The surface we are looking at is mostly helical: a hydrophobic stretch of tryptophan, leucine and isoleucine, with a glutamate and an arginine offering polar anchors and loops lying alongside. It belongs to DicC, a DNA-binding transcriptional regulator from Enterobacterales, and the binder covering it is a nanobody.

Here is the target: MKKTEVLAHFSGTSATGKALGISKSTVSLWGEKVPWQYALLISEITGGSLKFSRADYSERFGFLSSTTTAK

And here is the starting nanobody: ELQLVESGGGLVQAGGSLTVSCAASGRTDSIYLTGWSRQAPGKERELVAVITKSGRLYYADTVKGRFTISRDNAKNTLYLQMNSLKPEDTAMYYCAALSLRGTARWYWGQGTQVTVSG

In silico complex, binder last:
């Protein structure tokens, strides 16, 4: 799942952060590919309009280390 | 608050089977992802399996075909059935959930130890 597709869907970094319950700074730090955890979440909240492809994340799956405000 | 408590870990021989459970309590209605991770000593915590709110299933390649994730929504309980266990499956197994309720928040259980001998 490409960051550019996600930003286009939600209409920018700030709106993407709001939809996912994370900071816009966290969204801005993403590379070209959305982290697998957020790709799954986005696929769920968009009803599959943005698709999760396991082939894009063919290395191991890891849990997101907590970098959010949640302790 | 969402709380997760694992159980069912133990010692098992290679080739054997074991089921671990994760009981969720509190606010379970905002969970979008739930799953299992594991951590062996000196290694990174790695994803084992995920089930999404809509019921999609994803497995790490190392456990695909041997492990089955499932849930019972009436009991708010997540299961991991582990078959054909290998010594490399030895790890602390953690239940985790991603909740989205205004903010995205990860919740973790304390872990249950699975030890595979042989």
């Amino acid at each position: 799942m490409k960051k550019t597709e996600v930003l286009a869907h939600f209409s920018g970094t700030s709106a993407t952060g709001k939809a996912l319950g994370i900071s816009k700074s966290t969204v801005s730090l993403w590379g070209e590919k959305v982290p697998w955890q957020y790709a799954l979440l986005i696929s769920e909240i968009t009803g599959g309009s943005l698709k999760f492809s396991r082939a894009d994340y063919s290395e191991r799956f890891g849990f997101l280390s907590s970098t959010t405000t949640a302790k | 608050e969402l709380q997760l408590v694992e159980s069912g870990g133990g010692l098992v021989q290679a080739g054997g089977s074991l089921t671990v459970s994760c009981a969720a309590s509190g606010r379970t209605d905002s969970i979008y992802l739930t799953g299992w991770s594991r951590q062996a000593p000196g290694k990174e915590r790695e994803l084992v399996a995920v089930i999404t709110k809509s019921g999609r299933l994803y497995y790490a390649d190392t456990v695909k075909g041997r492990f089955t994730i499932s849930r019972d929504n009436a009991k708010n309980t997540l299961y991991l059935q582990m078959n054909s266990l290998k010594p490399e499956d030895t790890a602390m197994y953690y239940c985790a959930a991603l909740s989205l309720r205004g903010t995205a928040r990860w919740y973790w259980g304390q872990g249950t130890q699975v030890t595979v001998s042989g």

Everything you will see is computed rather than measured, both the structures and the calls on binding, which reflect how a prediction model rates each interface. Numbering runs sequentially along each chain, with no antibody scheme. We compare each trial with the working design, the best so far.

Trial 1 makes the substitutions V50M, T52K and W106R, and ranks far worse. In the binder's CDR2, Val50 rests against target Trp36 and Thr52 hydrogen-bonds to target Glu44, while Trp106 in CDR3 lies on target Gln37. The variant cannot be placed reliably, so we have no new contacts to compare.

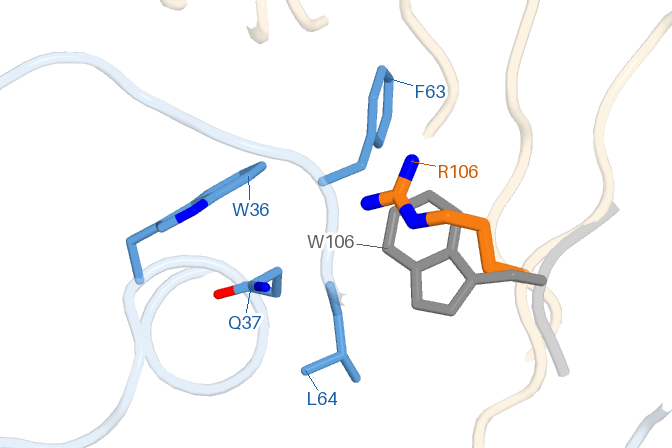
W106R is laid onto the working design's pose near target Trp36 and Gln37, with the old side chain gray, the new one orange and the target blue. These views use one predicted model apiece and draw its polar contacts as dashes; only those that persist from model to model count as bonds in the text.

With V50L, Y59D and G102Y in trial 2, predicted binding is much weaker. Binder Tyr59 ordinarily makes a backbone hydrogen bond to target Arg54, which aspartate could in principle keep, and Gly102 only grazes target Gly21. No dependable pose emerges, and the cause stays open.

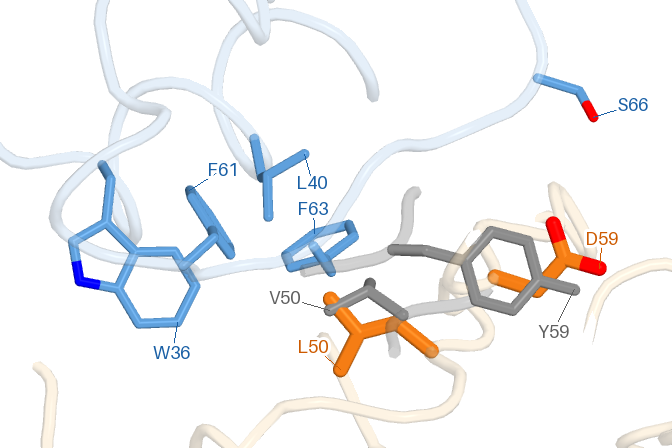
Y59D and V50L appear with target Trp36, Leu40 and Phe61.

Trial 3, T52R, R56S and A104N, scores far below the working design. Besides Thr52, it replaces Arg56, which hydrogen-bonds to target Ser43, and Ala104, whose backbone pairs with that of target Gly21. Serine may be too short to stand in for arginine, but the new geometry is uncertain.

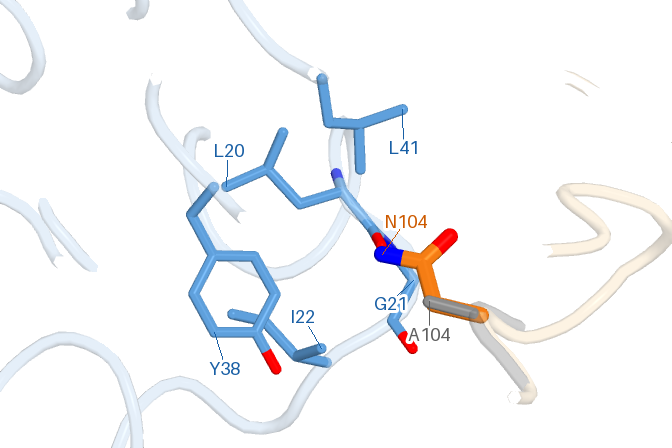
A104N is overlaid on the working pose beside target Leu20, Gly21 and Ile22.

Trial 4 combines S54A, R56N and A104H and is predicted to bind much more weakly. Binder Ser54 holds target Glu44 through both backbone and side chain. Alanine has no hydroxyl to offer, a plausible cost, although we get no trustworthy structure to check.

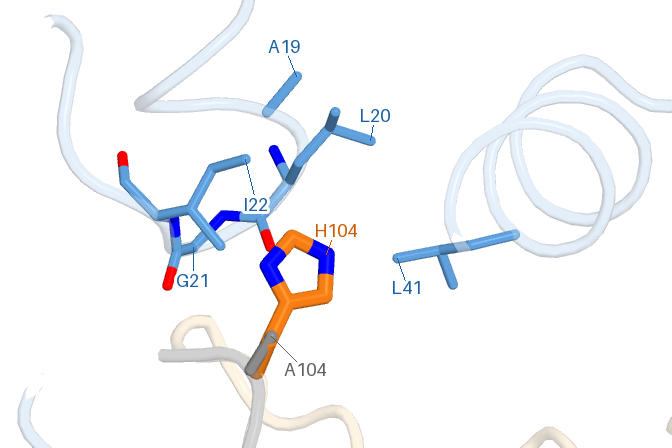
A104H is superimposed on the working pose near target Leu20 and Gly21.

In trial 5, L33F, L98F and A104L together rank worse. Leu33 in CDR1 touches target Leu40; as phenylalanine it also reaches Trp36, Gln37 and Leu41. In CDR3, Phe98 trades target Leu41 for Gln37 and Tyr38, and Leu104 meets target Ile22 and Tyr38 but loses the backbone bond to Gly21. The binder shifts, its Thr52 gaining target Leu40 and its Trp106 gaining target Trp36, while its Tyr32 leaves target Ile45. The added bulk seems to buy new packing at the expense of the original fit.

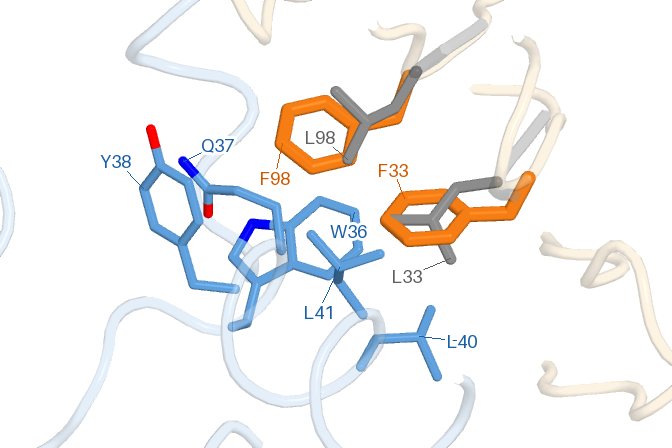
L33F and L98F are shown with target Trp36, Gln37, Tyr38, Leu40 and Leu41.

Trial 6 brings T52R, S54Y and A96L, and ranks far worse. Binder Ala96 has no consistent target contact, but Thr52 and Ser54 both bond to target Glu44. Large replacements probably fit poorly there, though the variant's placement is unresolved.

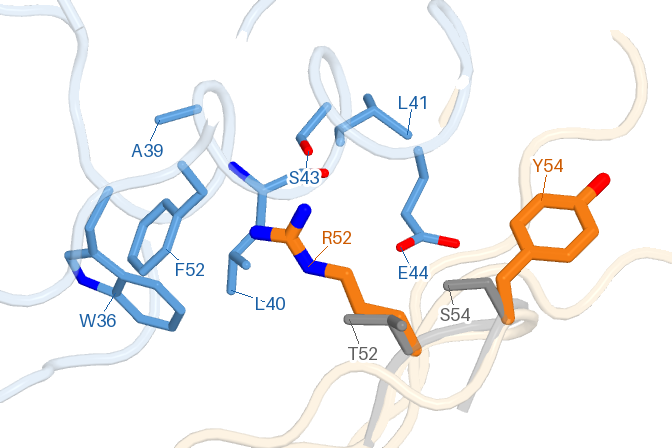
T52R and S54Y are laid onto the working pose around target Leu40, Ser43 and Glu44.

For trial 7, T52K, A104Y and W106M, predicted binding is again much weaker. You might expect lysine to welcome target Glu44, yet no convincing complex appears. Opposite charge may be a poor substitute for a short hydrogen bond, though losing the tryptophan ring against target Gln37 could matter too.

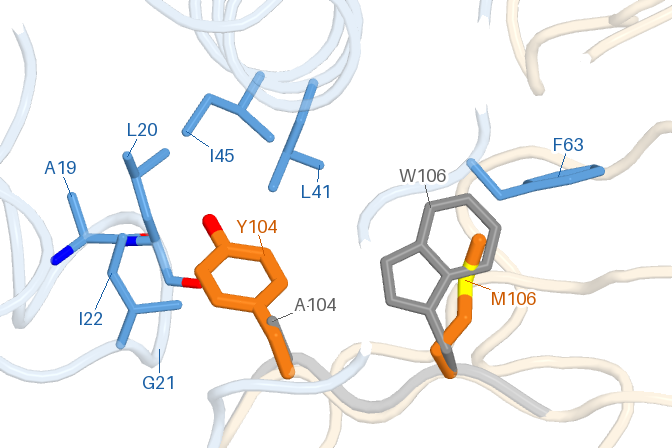
A104Y and W106M are overlaid on the working pose with target Leu20, Gly21 and Phe63.

Trial 8, with R56F, Y59F and A104H, scores far lower. Phenylalanine cannot reproduce the hydrogen bond from the Arg56 side chain to target Ser43. That is one candidate explanation, with no reliable pose to test it.

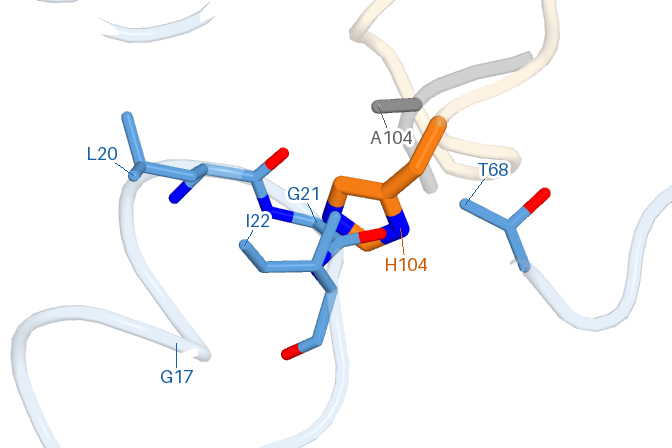
A104H is set on the working pose near target Leu20, Gly21 and Ile22.

R56K, Y58W and L100P make up trial 9, which ranks far worse. Binder Tyr58 nestles among target Leu40, Phe52 and Arg54, and Leu100 leans on target Leu20. Tryptophan may crowd the first site and proline may distort CDR3, but the modelled arrangement is too doubtful to say.

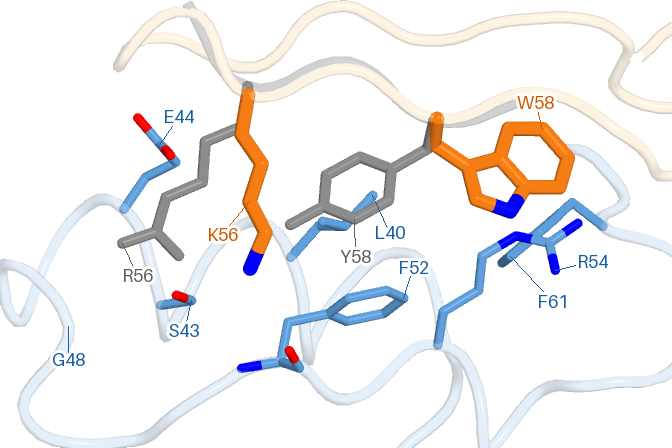
Y58W and R56K are superimposed on the working pose by target Ser43, Phe52 and Arg54.

Trial 10 carries T52K, Y58W and T103Q and is predicted to bind far more weakly. It yields no settled pose. Since binder Thr103 only brushes target Gly21, suspicion falls mainly on the CDR2 substitutions.

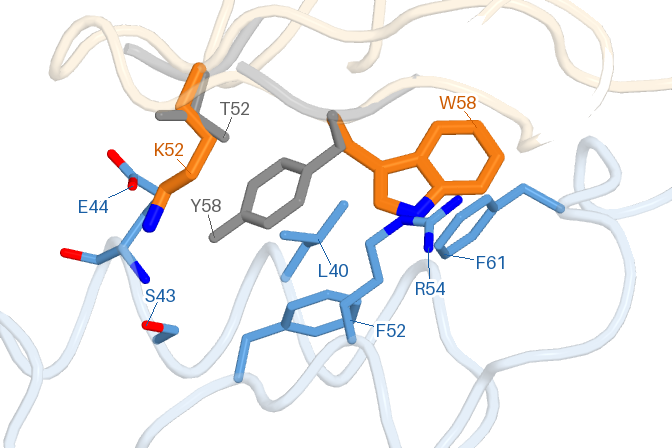
Y58W and T52K are laid onto the working pose with target Leu40, Glu44 and Arg54.

In trial 11, T52R, R56E and L100K score far below the working design. Glutamate brings negative charge toward target Glu44, and lysine replaces a hydrophobic partner of target Leu20. Both look unfavorable, though we are reasoning from the old structure alone.

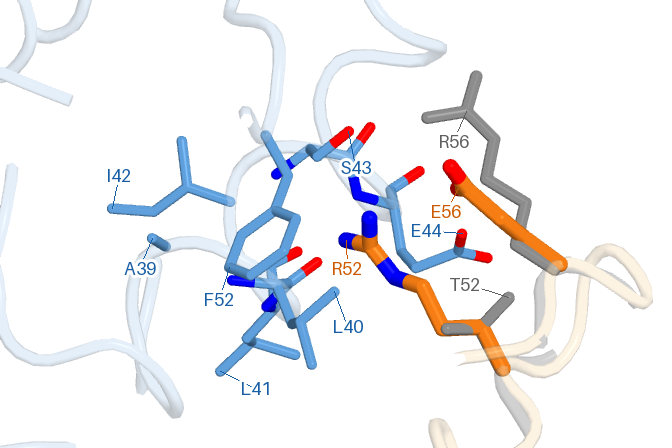
R56E and T52R are overlaid on the working pose near target Ser43 and Glu44.

Trial 12 introduces Y32M, S54K and T103N, and predicted binding falls sharply. In CDR1, Tyr32 covers target Leu41 and Ile45. Its ring goes, as does the Ser54 hydroxyl, and without a credible pose we cannot separate those losses.

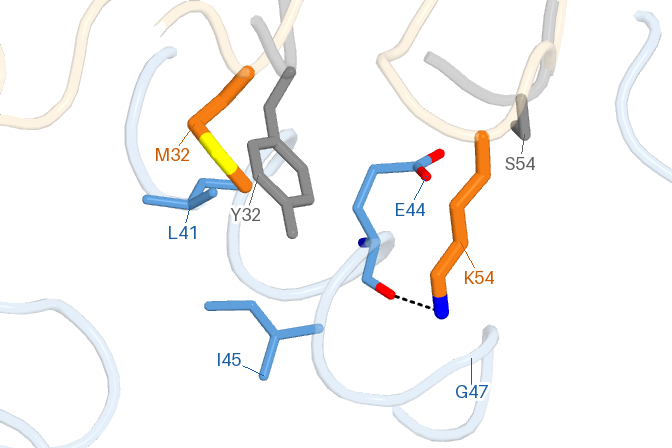
Y32M and S54K appear with target Leu41, Glu44 and Ile45.

Trial 13, T52N, S54K and G102H, ranks far worse. Asparagine is neutral and can hydrogen-bond, yet this variant also has no clear placement. Target Glu44 may need the particular geometry of the binder's small hydroxyl residues.

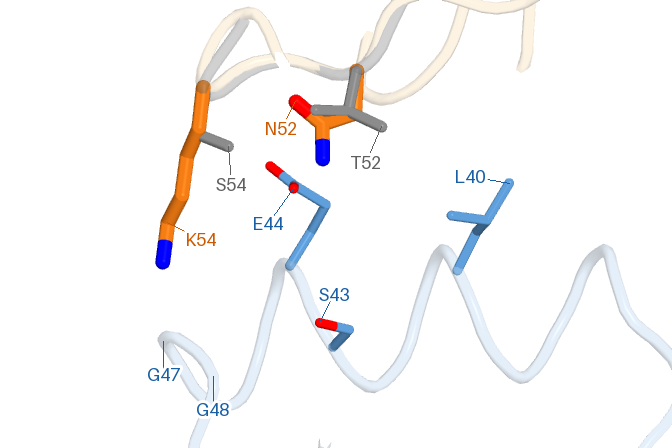
T52N and S54K are set on the working pose beside target Ser43 and Glu44.

With T52R, R56H and L100M, trial 14 is predicted to bind much more weakly. Methionine keeps the partner of target Leu20 hydrophobic, so disturbed bonds to target Ser43 and Glu44 seem the likelier cause. The new contacts are unknown.

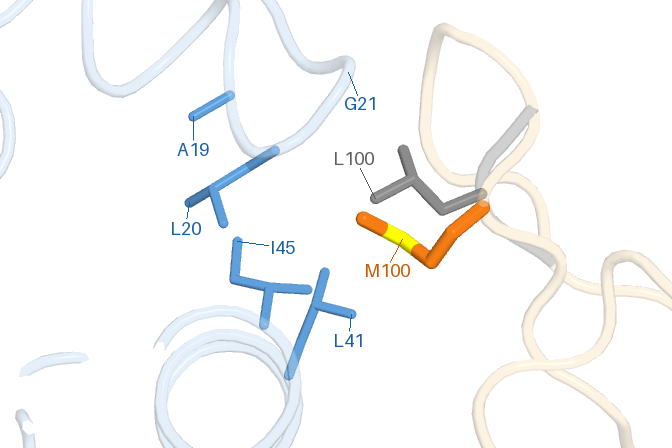
L100M is superimposed on the working pose near target Leu20 and Leu41.

Trial 15 makes K53R, T103R and A104T, and ranks better. The new arginines, like their predecessors, only skim the target, Arg53 at Glu44 and Arg103 at Gly21. Binder Thr104 keeps the backbone pairing with target Gly21 and adds a hydrogen bond to the backbone of target Leu20. A compact hydroxyl suits an exposed backbone, so this may explain the gain, although no variant isolates it. All three substitutions enter the working design.

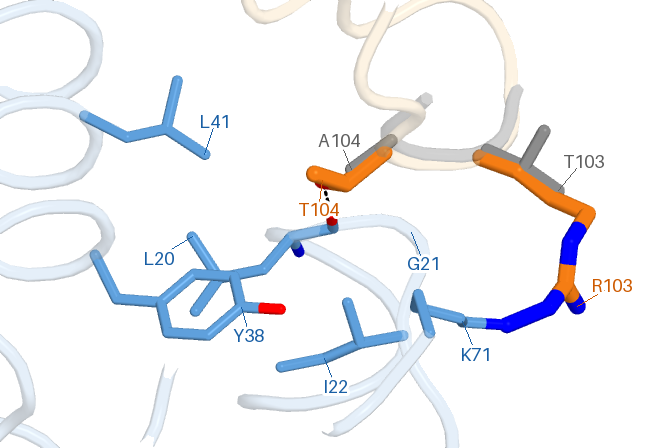
A104T and T103R are shown with target Leu20, Gly21 and Tyr38.

Trial 16 adds L33I, L98F and S99A, and scores above that updated design. Binder Ile33 keeps the contacts that leucine now has with target Gln37 and Leu40, and position 99 has no stable partner before or after. Phe98 retains target Leu41 while extending to Gln37 and Tyr38. Elsewhere, binder Thr52 picks up target Leu40, and Trp106 picks up target Trp36. Remember that L98F also appears in trial 5, where it loses Leu41; the ring apparently sits better with smaller residues at 33 and 104. We carry all three substitutions forward.

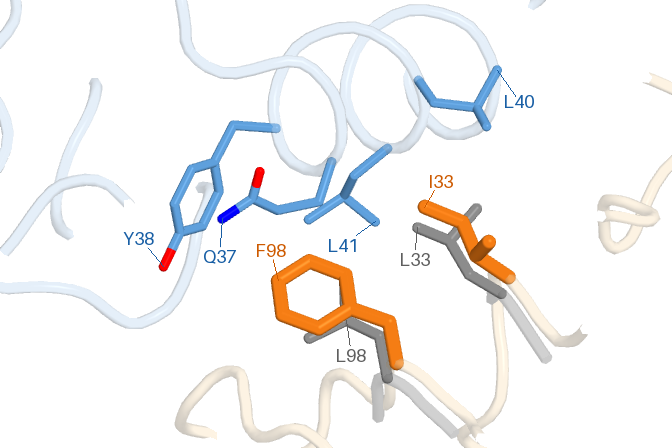
L33I and L98F appear with target Gln37, Tyr38, Leu40 and Leu41.

In trial 17, R56L, Y58D and G102A make predicted binding much weaker. Binder Arg56, by now bonded to target Ser43 and salt-bridged to Glu44, becomes a leucine resting on target Phe52. Asp58 gains a salt bridge to target Arg54 and still touches Phe61, but gives up tyrosine's packing on Leu40 and Phe52. Ala102 remains marginal. The pose moves, bringing binder Leu100 onto target Leu20 and Thr104 onto Gly21, and taking Val50 off target Trp36. The new contacts seem not to repay the losses, and the working design stands.

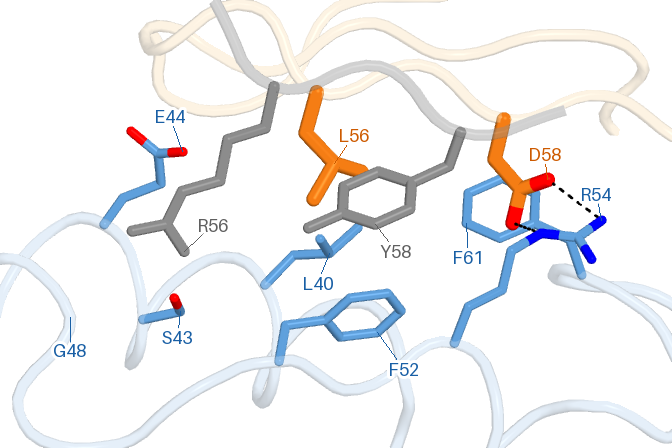
Y58D and R56L are shown with target Ser43, Glu44, Phe52 and Arg54.

The best design overall is therefore that of trial 16, carrying L33I, K53R, L98F, S99A, T103R and A104T. It ranks far better than the start, with moderate confidence in its predicted interface.

Here is its sequence: ELQLVESGGGLVQAGGSLTVSCAASGRTDSIYITGWSRQAPGKERELVAVITRSGRLYYADTVKGRFTISRDNAKNTLYLQMNSLKPEDTAMYYCAAFALRGRTRWYWGQGTQVTVSG

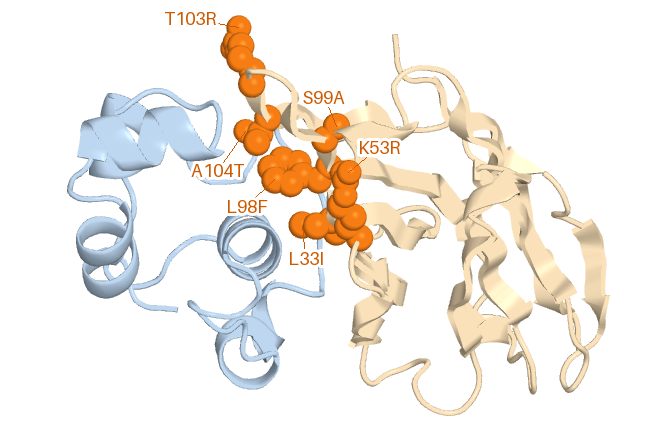
The whole final complex has the target in pale blue, the binder in pale orange and the substituted side chains as orange spheres.

So what does DicC want from a binder? In CDR2, the predictions favor small hydroxyl residues at 52 and 54 for target Glu44, arginine at 56 for target Ser43 and Glu44, and tyrosine at 58 against target Leu40, Phe52, Arg54 and Phe61. The binder's Tyr59 backbone and framework Asp61 also hold that Arg54.

Across the target's stretch from Trp36 to Ile45, they favor hydrophobic cover: aromatic binder residues at 32, 98 and 106, and aliphatic ones at 33, 47 and 50. At 104 they favor a small side chain such as threonine, able to bond to the target backbone while preserving the Gly21 pairing.

They disfavor combinations that replace the CDR2 hydroxyls, even with positive charges facing the glutamate, that give up binder Arg56 or Tyr58, or that enlarge 33, 98 and 104 all to bulky residues. Because every substitution comes with companions, take each preference as an inference from the pattern.